The starting design is a 121-residue nanobody (VHH) modelled against a Rhodospirillum rubrum protein annotated as "transcription activator, effector binding". It sits along one of the target's strands and the loop leading into it, using all three CDRs and part of its framework. Every structure and binding effect described here comes from computation, not measurement.

Target sequence: MPALDVRPLPAMIFASLRHIGPYGEAGETFRKITDWAVSEGVMTPETQILGLSYDDPKTTPAEILRYDACVTLKTPVALPPGMQLMALPACSWVMMTHKGPYETMGETFTKLYAALAEHPTLVPIATGAIEIYVNDPATTAPADLITELGVAVLEGADGF

Starting design: QVQLQESGGGLEQPGGSLRLSCATSGVLSSFHTVGWYRQAPGKQRELVATFIQGSMAFYADFVEGRFTISRDNAKNTVYLQMNGLRPEDTAVYYCHAQLTDDWTYDTEDYWGQGTQVTVSS

Predicted structure:
């Protein structure tokens, strides 16, 4: 069997802003939260821009898809109305790199979930799928965009 | 609709301790966040400590391990144990809770009236 990239990640805290609708339309939501993060001085070289997607677009109508645009925080801070603090526990993640336009991320998620379904012991946790945006779409050609995709997992040797 | 009531503030010496309480009319586990903010005179309100998604507690950097947030779900009450108090901890402390509407995904923020903590210089 091909080896999956399984990484332990620490607990994470985010400032988050919710987008409802097609995942490809989250750009303005990311602009809003990143503008906030810059203006409040919470951006650092360690800050990650990420998304959390909670629904399968193949089975959920596009107009009700749930997505959180997130900026990682070192510690919790006060947020303006409409934003919320989010947390993910320390746990293991199956990760897969997506190189290319954001529109094709679904193909990489399909590969990730297929490989996970064939894995003898890993079981997905319902925490939302993570999308870590490695490079800036404003300065990167679509074919060169890098996004780290991930699903939180538990080791379940007996399906337990 | 959700009401929050703080108590337990007062005057303390540097290095002293206080325990703040926040009684809520809502169910603690239903809040997206519930925790404590503070506001000193002439300063902006700042987060002190909070529970996020009913999970582990998180603290602002300035807490430096001196404060502990806790809760009693049966009493719908959140606490802030404040140890090692310093004059710069002097502020009005507010309980804060946030609900997320499951249908609209809008957030609602609720604030208590505040309780004064004063640490002598």
């Amino acid at each position: 069997m091909p080896a999956l990239d399984v990484r332990p990640l620490p607990a994470m805290i985010f400032a988050s802003l919710r987008h409802i609708g097609p995942y490809g339309e989250a750009g303005e939501t990311f602009r809003k939260i990143t503008d906030w993060a810059v203006s409040e001085g919470v951006m650092t070289p360690e800050t990650q821009i990420l998304g959390l997607s909670y629904d399968d677009p193949k089975t959920t109508p596009a107009e009700i898809l749930r997505y959180d645009a997130c900026v990682t925080l070192k510690t919790p801070v006060a947020l303006p109305p409409g934003m919320q603090l989010m947390a993910l526990p320390a746990c293991s993640w199956v990760m897969m790199t997506h190189k290319g336009p954001y529109e094709t991320m679904g193909e990489t998620f399909t590969k990730l979930y297929a490989a996970l379904a064939e894995h003898p012991t890993l079981v997905p946790i319902a925490t939302g799928a993570i999308e870590i945006y490695v490079n800036d779409p404003a300065t990167t050609a679509p074919a060169d965009l890098i996004t780290e995709l991930g699903v939180a997992v538990l080791e379940g040797a007996d399906g337990f | 609709q959700v009401q929050l009531q703080e108590s337990g503030g007062g005057l303390e010496q540097p290095g002293g301790s206080l325990r703040l309480s926040c009684a809520t009319s809502g169910v603690l586990s239903s809040f997206h966040t519930v925790g404590w903010y503070r506001q000193a005179p002439g300063k902006q309100r700042e987060l002190v400590a909070t529970f996020i998604q009913g999970s582990m507690a998180f603290y602002a950097d300035f807490v430096e391990g001196r404060f502990t947030i806790s809760r009693d779900n049966a009493k719908n009450t959140v606490y802030l144990q404040m140890n090692g108090l310093r004059p710069e901890d002097t502020a009005v402390y507010y309980c804060h809770a946030q609900l997320t509407d499951d249908w609209t995904y809008d957030t609602e923020d609720y604030w208590g009236q505040g309780t004064q903590v004063t640490v002598s210089s």

Residues are numbered sequentially along each chain, not by an antibody scheme. The target strand from Gln84 to Ala87 is the centre of the site. The binder's His32 and Thr100 hydrogen-bond to Gln84, while its His32 and Gln53 bond to the backbone of Leu85 and Ala87, respectively. Binder Ile52 lies across target Leu85, Met86 and Ala87, and binder Phe58 covers Ile13, Pro76 and Ala87. From the framework, Leu47 and Asp61 meet the target loop at Thr75 to Val77. In CDR3, Tyr105 rests against target Arg18.

The first step grafts Gln53 to Asn and Trp103 to Phe onto the starting design, which improves its predicted grip on the target. In CDR2, the shorter Asn53 gives up contact with target Met86 but keeps the hydrogen bond to the Ala87 backbone. In CDR3, Trp103 has no lasting contact, whereas Phe103 settles against target Ile20, Ile64 and Arg66. The smaller ring may fit this largely aliphatic surface more easily, although the step does not separate the two replacements. Both are carried forward.

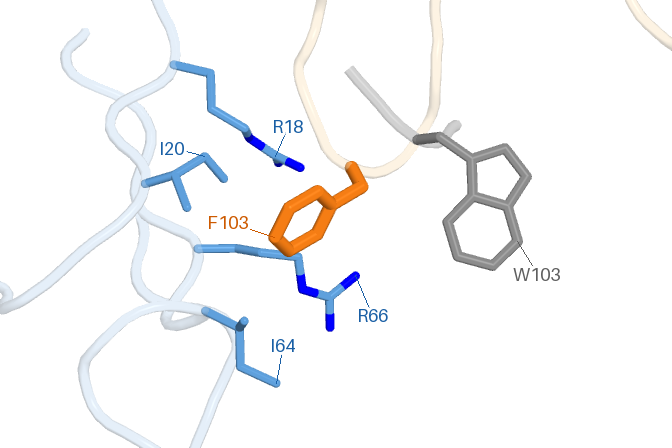
Trp103 to Phe, with the earlier binder overlaid on the new pose, showing the old side chain in gray, the new one in orange and target Arg18, Ile20, Ile64 and Arg66 in blue. Throughout, dashed lines are the polar contacts of just the one model drawn; the text goes by what most predictions agree on, which may be fewer bonds.

The computed affinity of the Leu28 to Ile variant, set against the best design so far, comes out about even. Neither side chain at this CDR1 position stays in touch with the target, so exchanging one hydrophobic isomer for the other probably changes little at the interface. Leu28 stays.

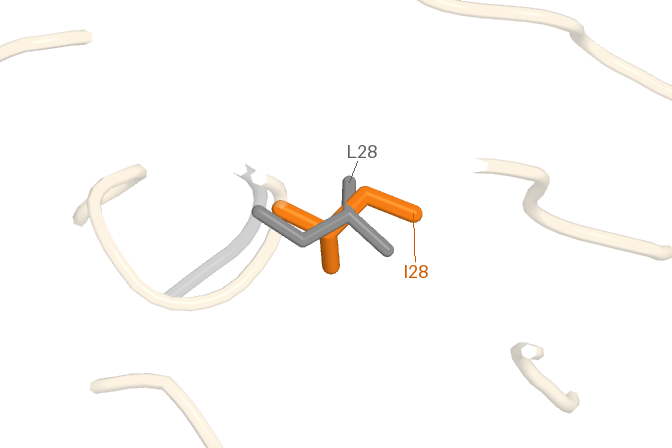
Leu28 to Ile, with no target residue near enough to be drawn.

The variant with Phe58 to Leu and Tyr59 to Leu looks, in the model, like neither a better nor a worse binder than the best design so far. Leu58 in CDR2 still covers target Ile13 and Pro76, and reaches Leu85 in place of Ala87. Position 59 only grazes target Thr75 and Pro76 with either side chain. Elsewhere, hydrogen bonds appear from the binder's Asp61 backbone to target Thr75 and from its Tyr105 to target Arg18, and these may offset any cost of losing the rings. Neither replacement is kept.

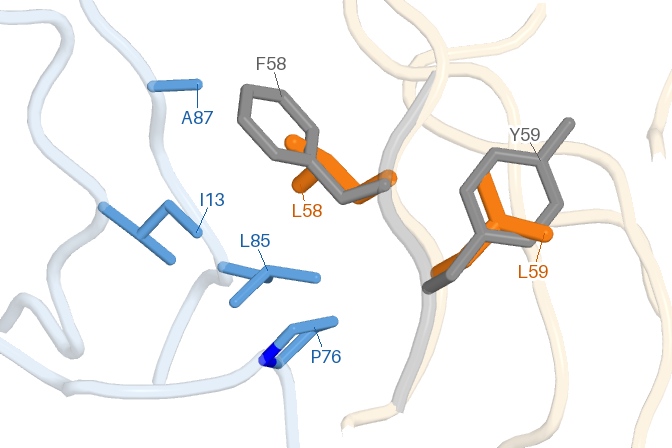
Phe58 to Leu and Tyr59 to Leu, with target Ile13, Pro76, Leu85 and Ala87.

Next, Thr100 to Ile and Asp109 to Val are assessed together, and predicted binding is judged far worse than that of the best design so far. Ile100 still leans on target Gln84 but has no hydroxyl with which to bond to its amide, and binder His32 stops packing against that glutamine too. Position 109, also in CDR3, makes no stable contact before or after. Taking a polar partner from Gln84 is a plausible cause, but Val109 may share the blame. Both are dropped.

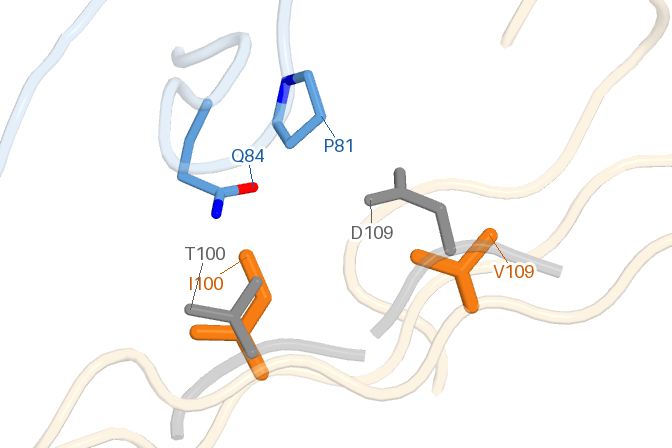
Thr100 to Ile and Asp109 to Val, with target Pro81 and Gln84.

With Phe103 to Leu and Tyr105 to His in place, the binder is expected to bind about as well as the best design so far. Leu103 loses the ring's packing and merely brushes target Arg18 and Ile20. Tyr105, which in the best design so far lies against target Arg18 and hydrogen-bonds to Asp68 and Gln84, gives way to a histidine that bonds to Arg18 and still touches Gln84. Binder Thr107 also comes to rest on Gln84. The gains and losses appear to balance, and the pair is not adopted.

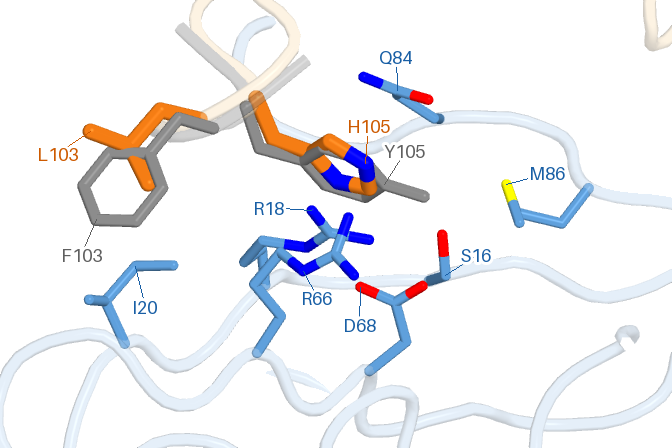
Tyr105 to His and Phe103 to Leu, among target residues including Arg18, Ile20, Arg66, Asp68 and Gln84.

The following step evaluates Asn53 to Asp, Tyr105 to Phe and Asp109 to Glu, and the result is predicted to be a far looser binder than the best design so far. Asp53 keeps the bond to the target's Ala87 backbone, and Glu109 skims target Leu79 and Pro81. Phe105 lies against target Ser16, Leu17, Arg18 and Gln84, but without a hydroxyl it loses the hydrogen bonds to Asp68 and Gln84. Binder Leu47 also parts from target Val77. A purely hydrophobic ring may suit the polar surroundings of position 105 poorly, though any of the three replacements could contribute. None is kept.

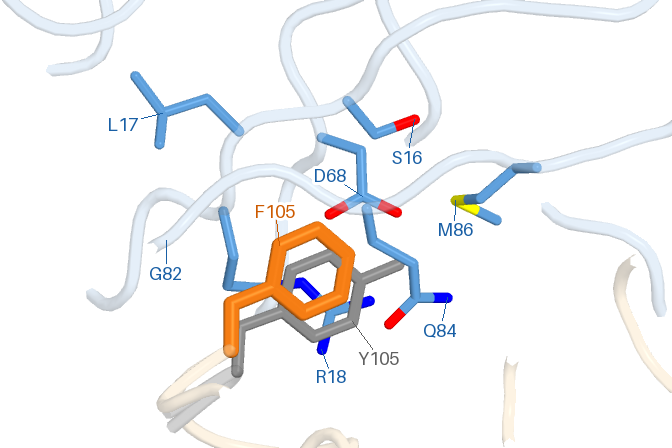
Tyr105 to Phe, among target residues including Ser16, Leu17, Arg18, Asp68 and Gln84.

Grafting Ser55 to Asp onto the best design so far improves its modelled grip on the target. Neither residue at this CDR2 position holds a contact with the target, so the contacts do not explain the gain. An effect on loop shape or longer-range electrostatics is possible. Asp55 is carried forward alongside Asn53 and Phe103.

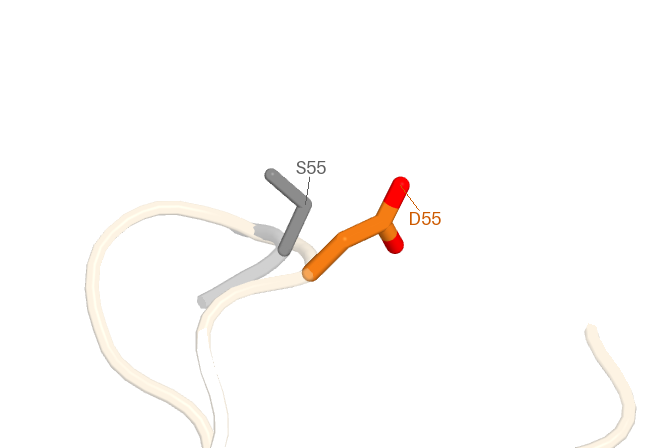
Ser55 to Asp, with no target residue within drawing range.

The predicted affinity of a variant carrying Met56 to Phe, Asp102 to Glu and Phe103 to Tyr comes out far behind the best design so far. Met56 lies on target Ala87 and Pro89. Phe56 trades Pro89 for Ala11, and the nearby binder Phe58 loses its own contact with Ala87. In CDR3, positions 102 and 103 keep their backbone hydrogen bonds to target Arg18, though Tyr103 no longer reaches Ile64. A rigid ring in place of flexible methionine may disturb the CDR2 packing, but this step cannot single it out. All three are discarded.

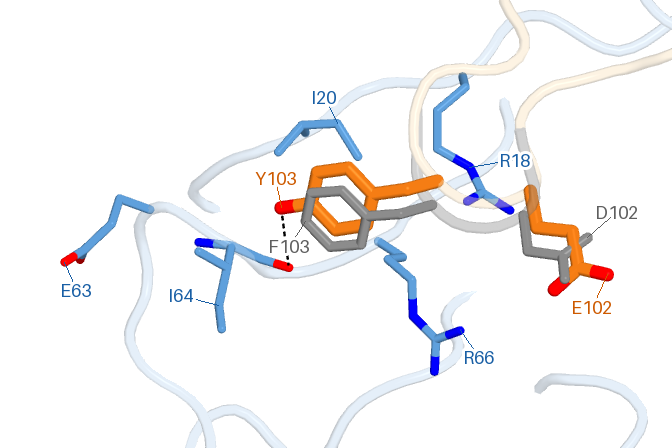
Phe103 to Tyr and Asp102 to Glu, with target Arg18, Ile20, Glu63, Ile64 and Arg66.

The variant with Leu99 to Arg and Thr100 to Ser looks, by prediction, about level with the best design so far. Position 99 does not engage the target as either residue. Ser100 loses threonine's packing against target Gln84 but preserves the hydrogen bond. Taken with the earlier isoleucine, this suggests that the hydroxyl matters more here than the methyl group. The design is left as it is.

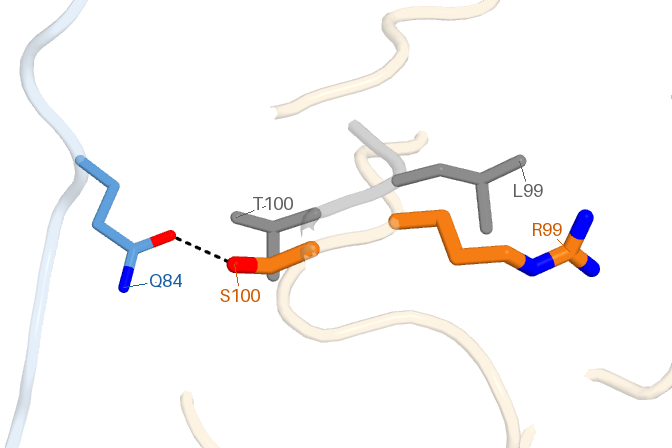
Thr100 to Ser and Leu99 to Arg, with target Gln84.

When Tyr59 to Leu and Tyr105 to Trp are compared as a pair with the best design so far, computed binding is judged far worse. Leu59 loses what was only a glancing contact. Trp105 still meets target Arg18 and Gln84, but tyrosine's hydrogen bonds to Arg18 and Asp68 go, along with its packing on Asp68 and Met86. Binder Asn53 and Phe58 also lose their hold on target Ala87. Since Leu59 was tolerated in an earlier pair, the bulky indole is the likelier cause, perhaps by shifting how the binder sits. Neither is retained.

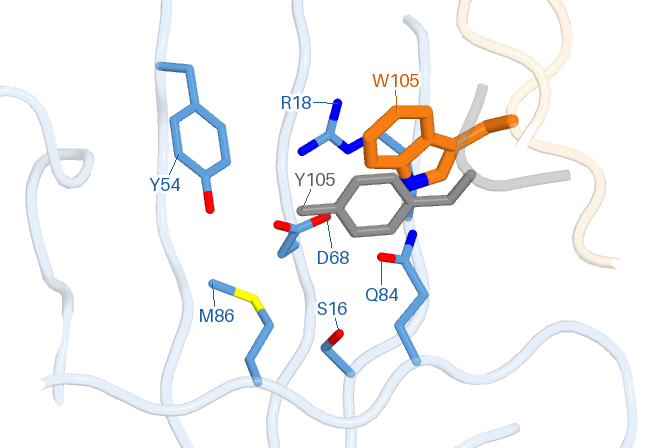
Tyr105 to Trp, with target Ser16, Arg18, Tyr54, Asp68, Gln84 and Met86.

With Phe103 to Tyr alone in place, the binder is expected to bind much the same as the best design so far. The ring still lies on target Ile20, Ile64 and Arg66, and the backbone still bonds to Arg18. A new hydrogen bond to the Ile64 backbone brings no clear benefit, possibly because it only repays the cost of taking the hydroxyl out of water. This points to Phe56, Glu102 or the combination as the source of the loss in the earlier step that included Tyr103. Phe103 stays.

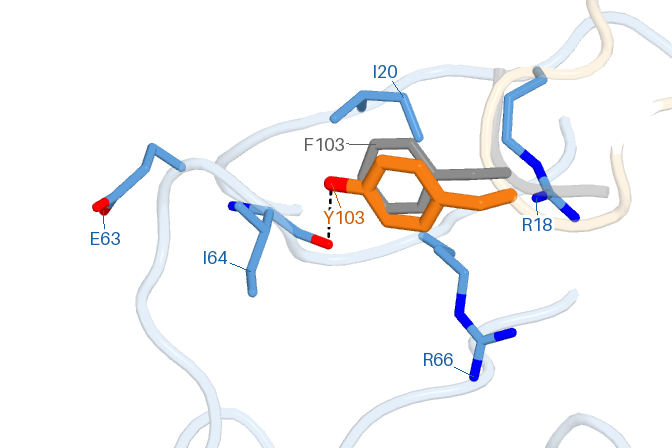
Phe103 to Tyr, with target Arg18, Ile20, Glu63, Ile64 and Arg66.

Thr50 to Arg is evaluated next, and it gives a far looser predicted binder than the best design so far. Thr50, in CDR2, sits just within reach of target Pro76 and Leu85. With arginine there, the binder cannot be placed reliably on the target, so its contacts are unknown. A long, charged side chain probably finds neither room nor a partner beside these hydrophobic residues. Thr50 stays.

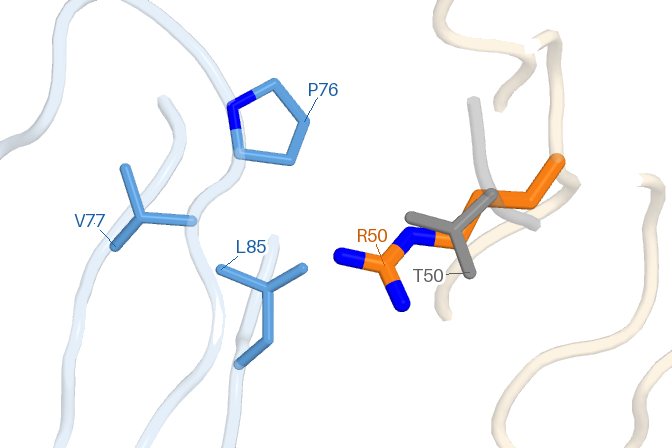
Thr50 to Arg, with target Pro76, Val77 and Leu85.

Grafting Leu28 to Ile, Thr100 to Ser and Tyr105 to Asp onto the best design so far improves its predicted grip. Ile28 remains out of contact, and Ser100 keeps the hydrogen bond to target Gln84. Asp105 gives up tyrosine's hydrogen bonds and touches only target Arg18. Binder Gln98 gains a bond to the backbone of target Met83, while Phe103 slips off target Ile20 and Ile64. Because Ile28 and Ser100 each appeared in a neutral step, Asp105 is the likeliest contributor, perhaps through attraction to the positive arginine, but it is not tested alone. All three are carried forward.

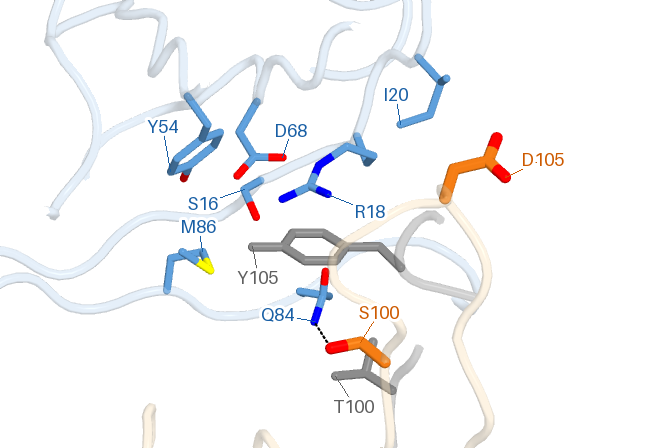
Tyr105 to Asp and Thr100 to Ser, among target residues including Arg18, Ile20, Asp68, Gln84 and Met86.

The computed affinity of the Phe58 to Leu variant, set against the new best design so far, comes out behind. As before, leucine keeps target Ile13 and Pro76 and exchanges Ala87 for Leu85, and binder Asp61 gains a hydrogen bond to target Thr75. The broader ring seems to fill this hydrophobic patch better. The earlier even result came with Leu59 and a different background, either of which could have masked a cost. Phe58 stays.

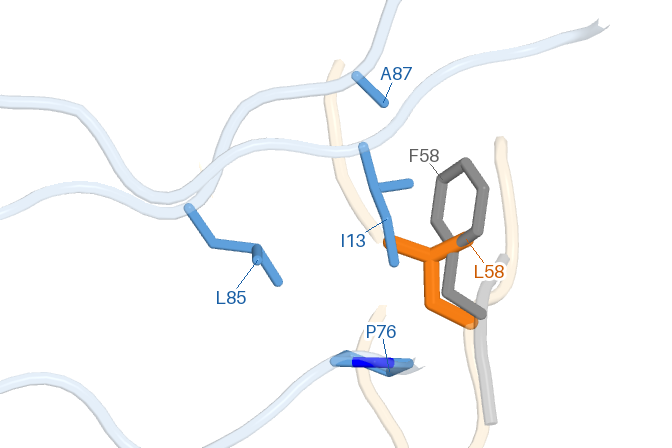
Phe58 to Leu, with target Ile13, Pro76, Leu85 and Ala87.

The Asp109 to Tyr variant is weighed against the best design so far, and its predicted binding is judged far worse. Asp109 only brushes target Pro81, and Tyr109 does no more at Met83 and Gln84, but the contacts around it change. Binder His32 stops packing on target Gln84, Ser100 loses its bond to that residue, and Gln98 switches from the Met83 backbone to Gln84. New contacts from binder Met56 to target Leu88 and from binder Phe103 to target Arg18 do not make up the difference. The large ring appears to upset the network around Gln84, and Asp109 stays.

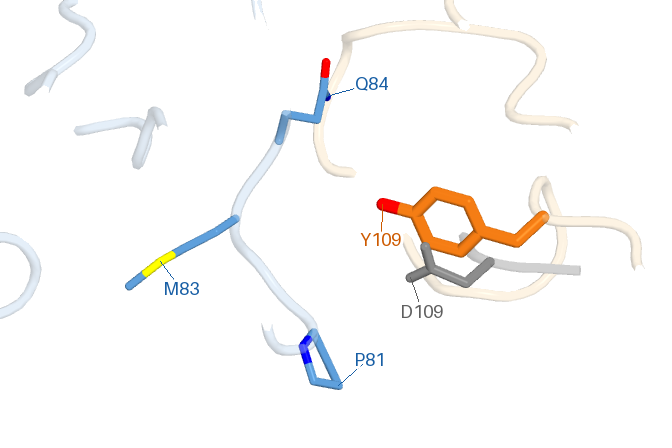
Asp109 to Tyr, with target Pro81, Met83 and Gln84.

The best design overall carries Leu28 to Ile, Gln53 to Asn, Ser55 to Asp, Thr100 to Ser, Trp103 to Phe and Tyr105 to Asp. It is predicted to bind far better than the starting design, and its interface is modelled with confidence.

Final design: QVQLQESGGGLEQPGGSLRLSCATSGVISSFHTVGWYRQAPGKQRELVATFINGDMAFYADFVEGRFTISRDNAKNTVYLQMNGLRPEDTAVYYCHAQLSDDFTDDTEDYWGQGTQVTVSS

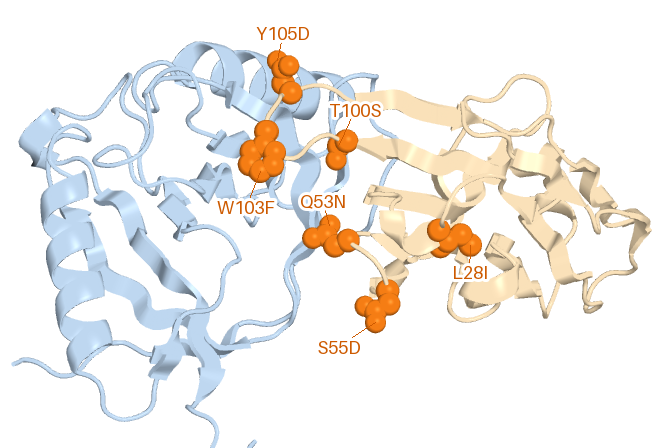
The whole final complex, with the target in pale blue, the binder in pale orange and the side chains that differ from the start as orange spheres.

Against this target, the predictions favor a binder that meets the stretch from Met83 to Ala87 with hydrogen bonds. Binder His32 and a small hydroxyl residue at 100, either Ser or Thr, engage Gln84, while Gln98, His32 and Asn53 bond to the target backbone. Beside these, the favored design has a hydrophobic face: Ile52, Met56 and preferably Phe at 58 cover target Ile13, Pro76, Leu85 to Ala87 and Pro89, with framework Tyr37 and Leu47 on the loop from Pro76 to Ala78.

Near target Arg18, the predictions favor a polar or acidic residue at binder position 105. Asp is in the best design, Tyr and His are workable, and Phe and Trp appear only in much poorer combinations. Position 103 is more forgiving, accepting Phe or Tyr, and Leu when paired with His105. Asp is favored over Ser at 55 despite making no steady contact.

The predictions argue most directly against Arg at binder position 50 and Tyr at 109, where the original residues hardly meet the target. Every variant that replaces Asp109 fares far worse, so it is safest left alone. Ile at 100 and Phe at 56 also merit caution, though the evidence against them comes only from combined replacements.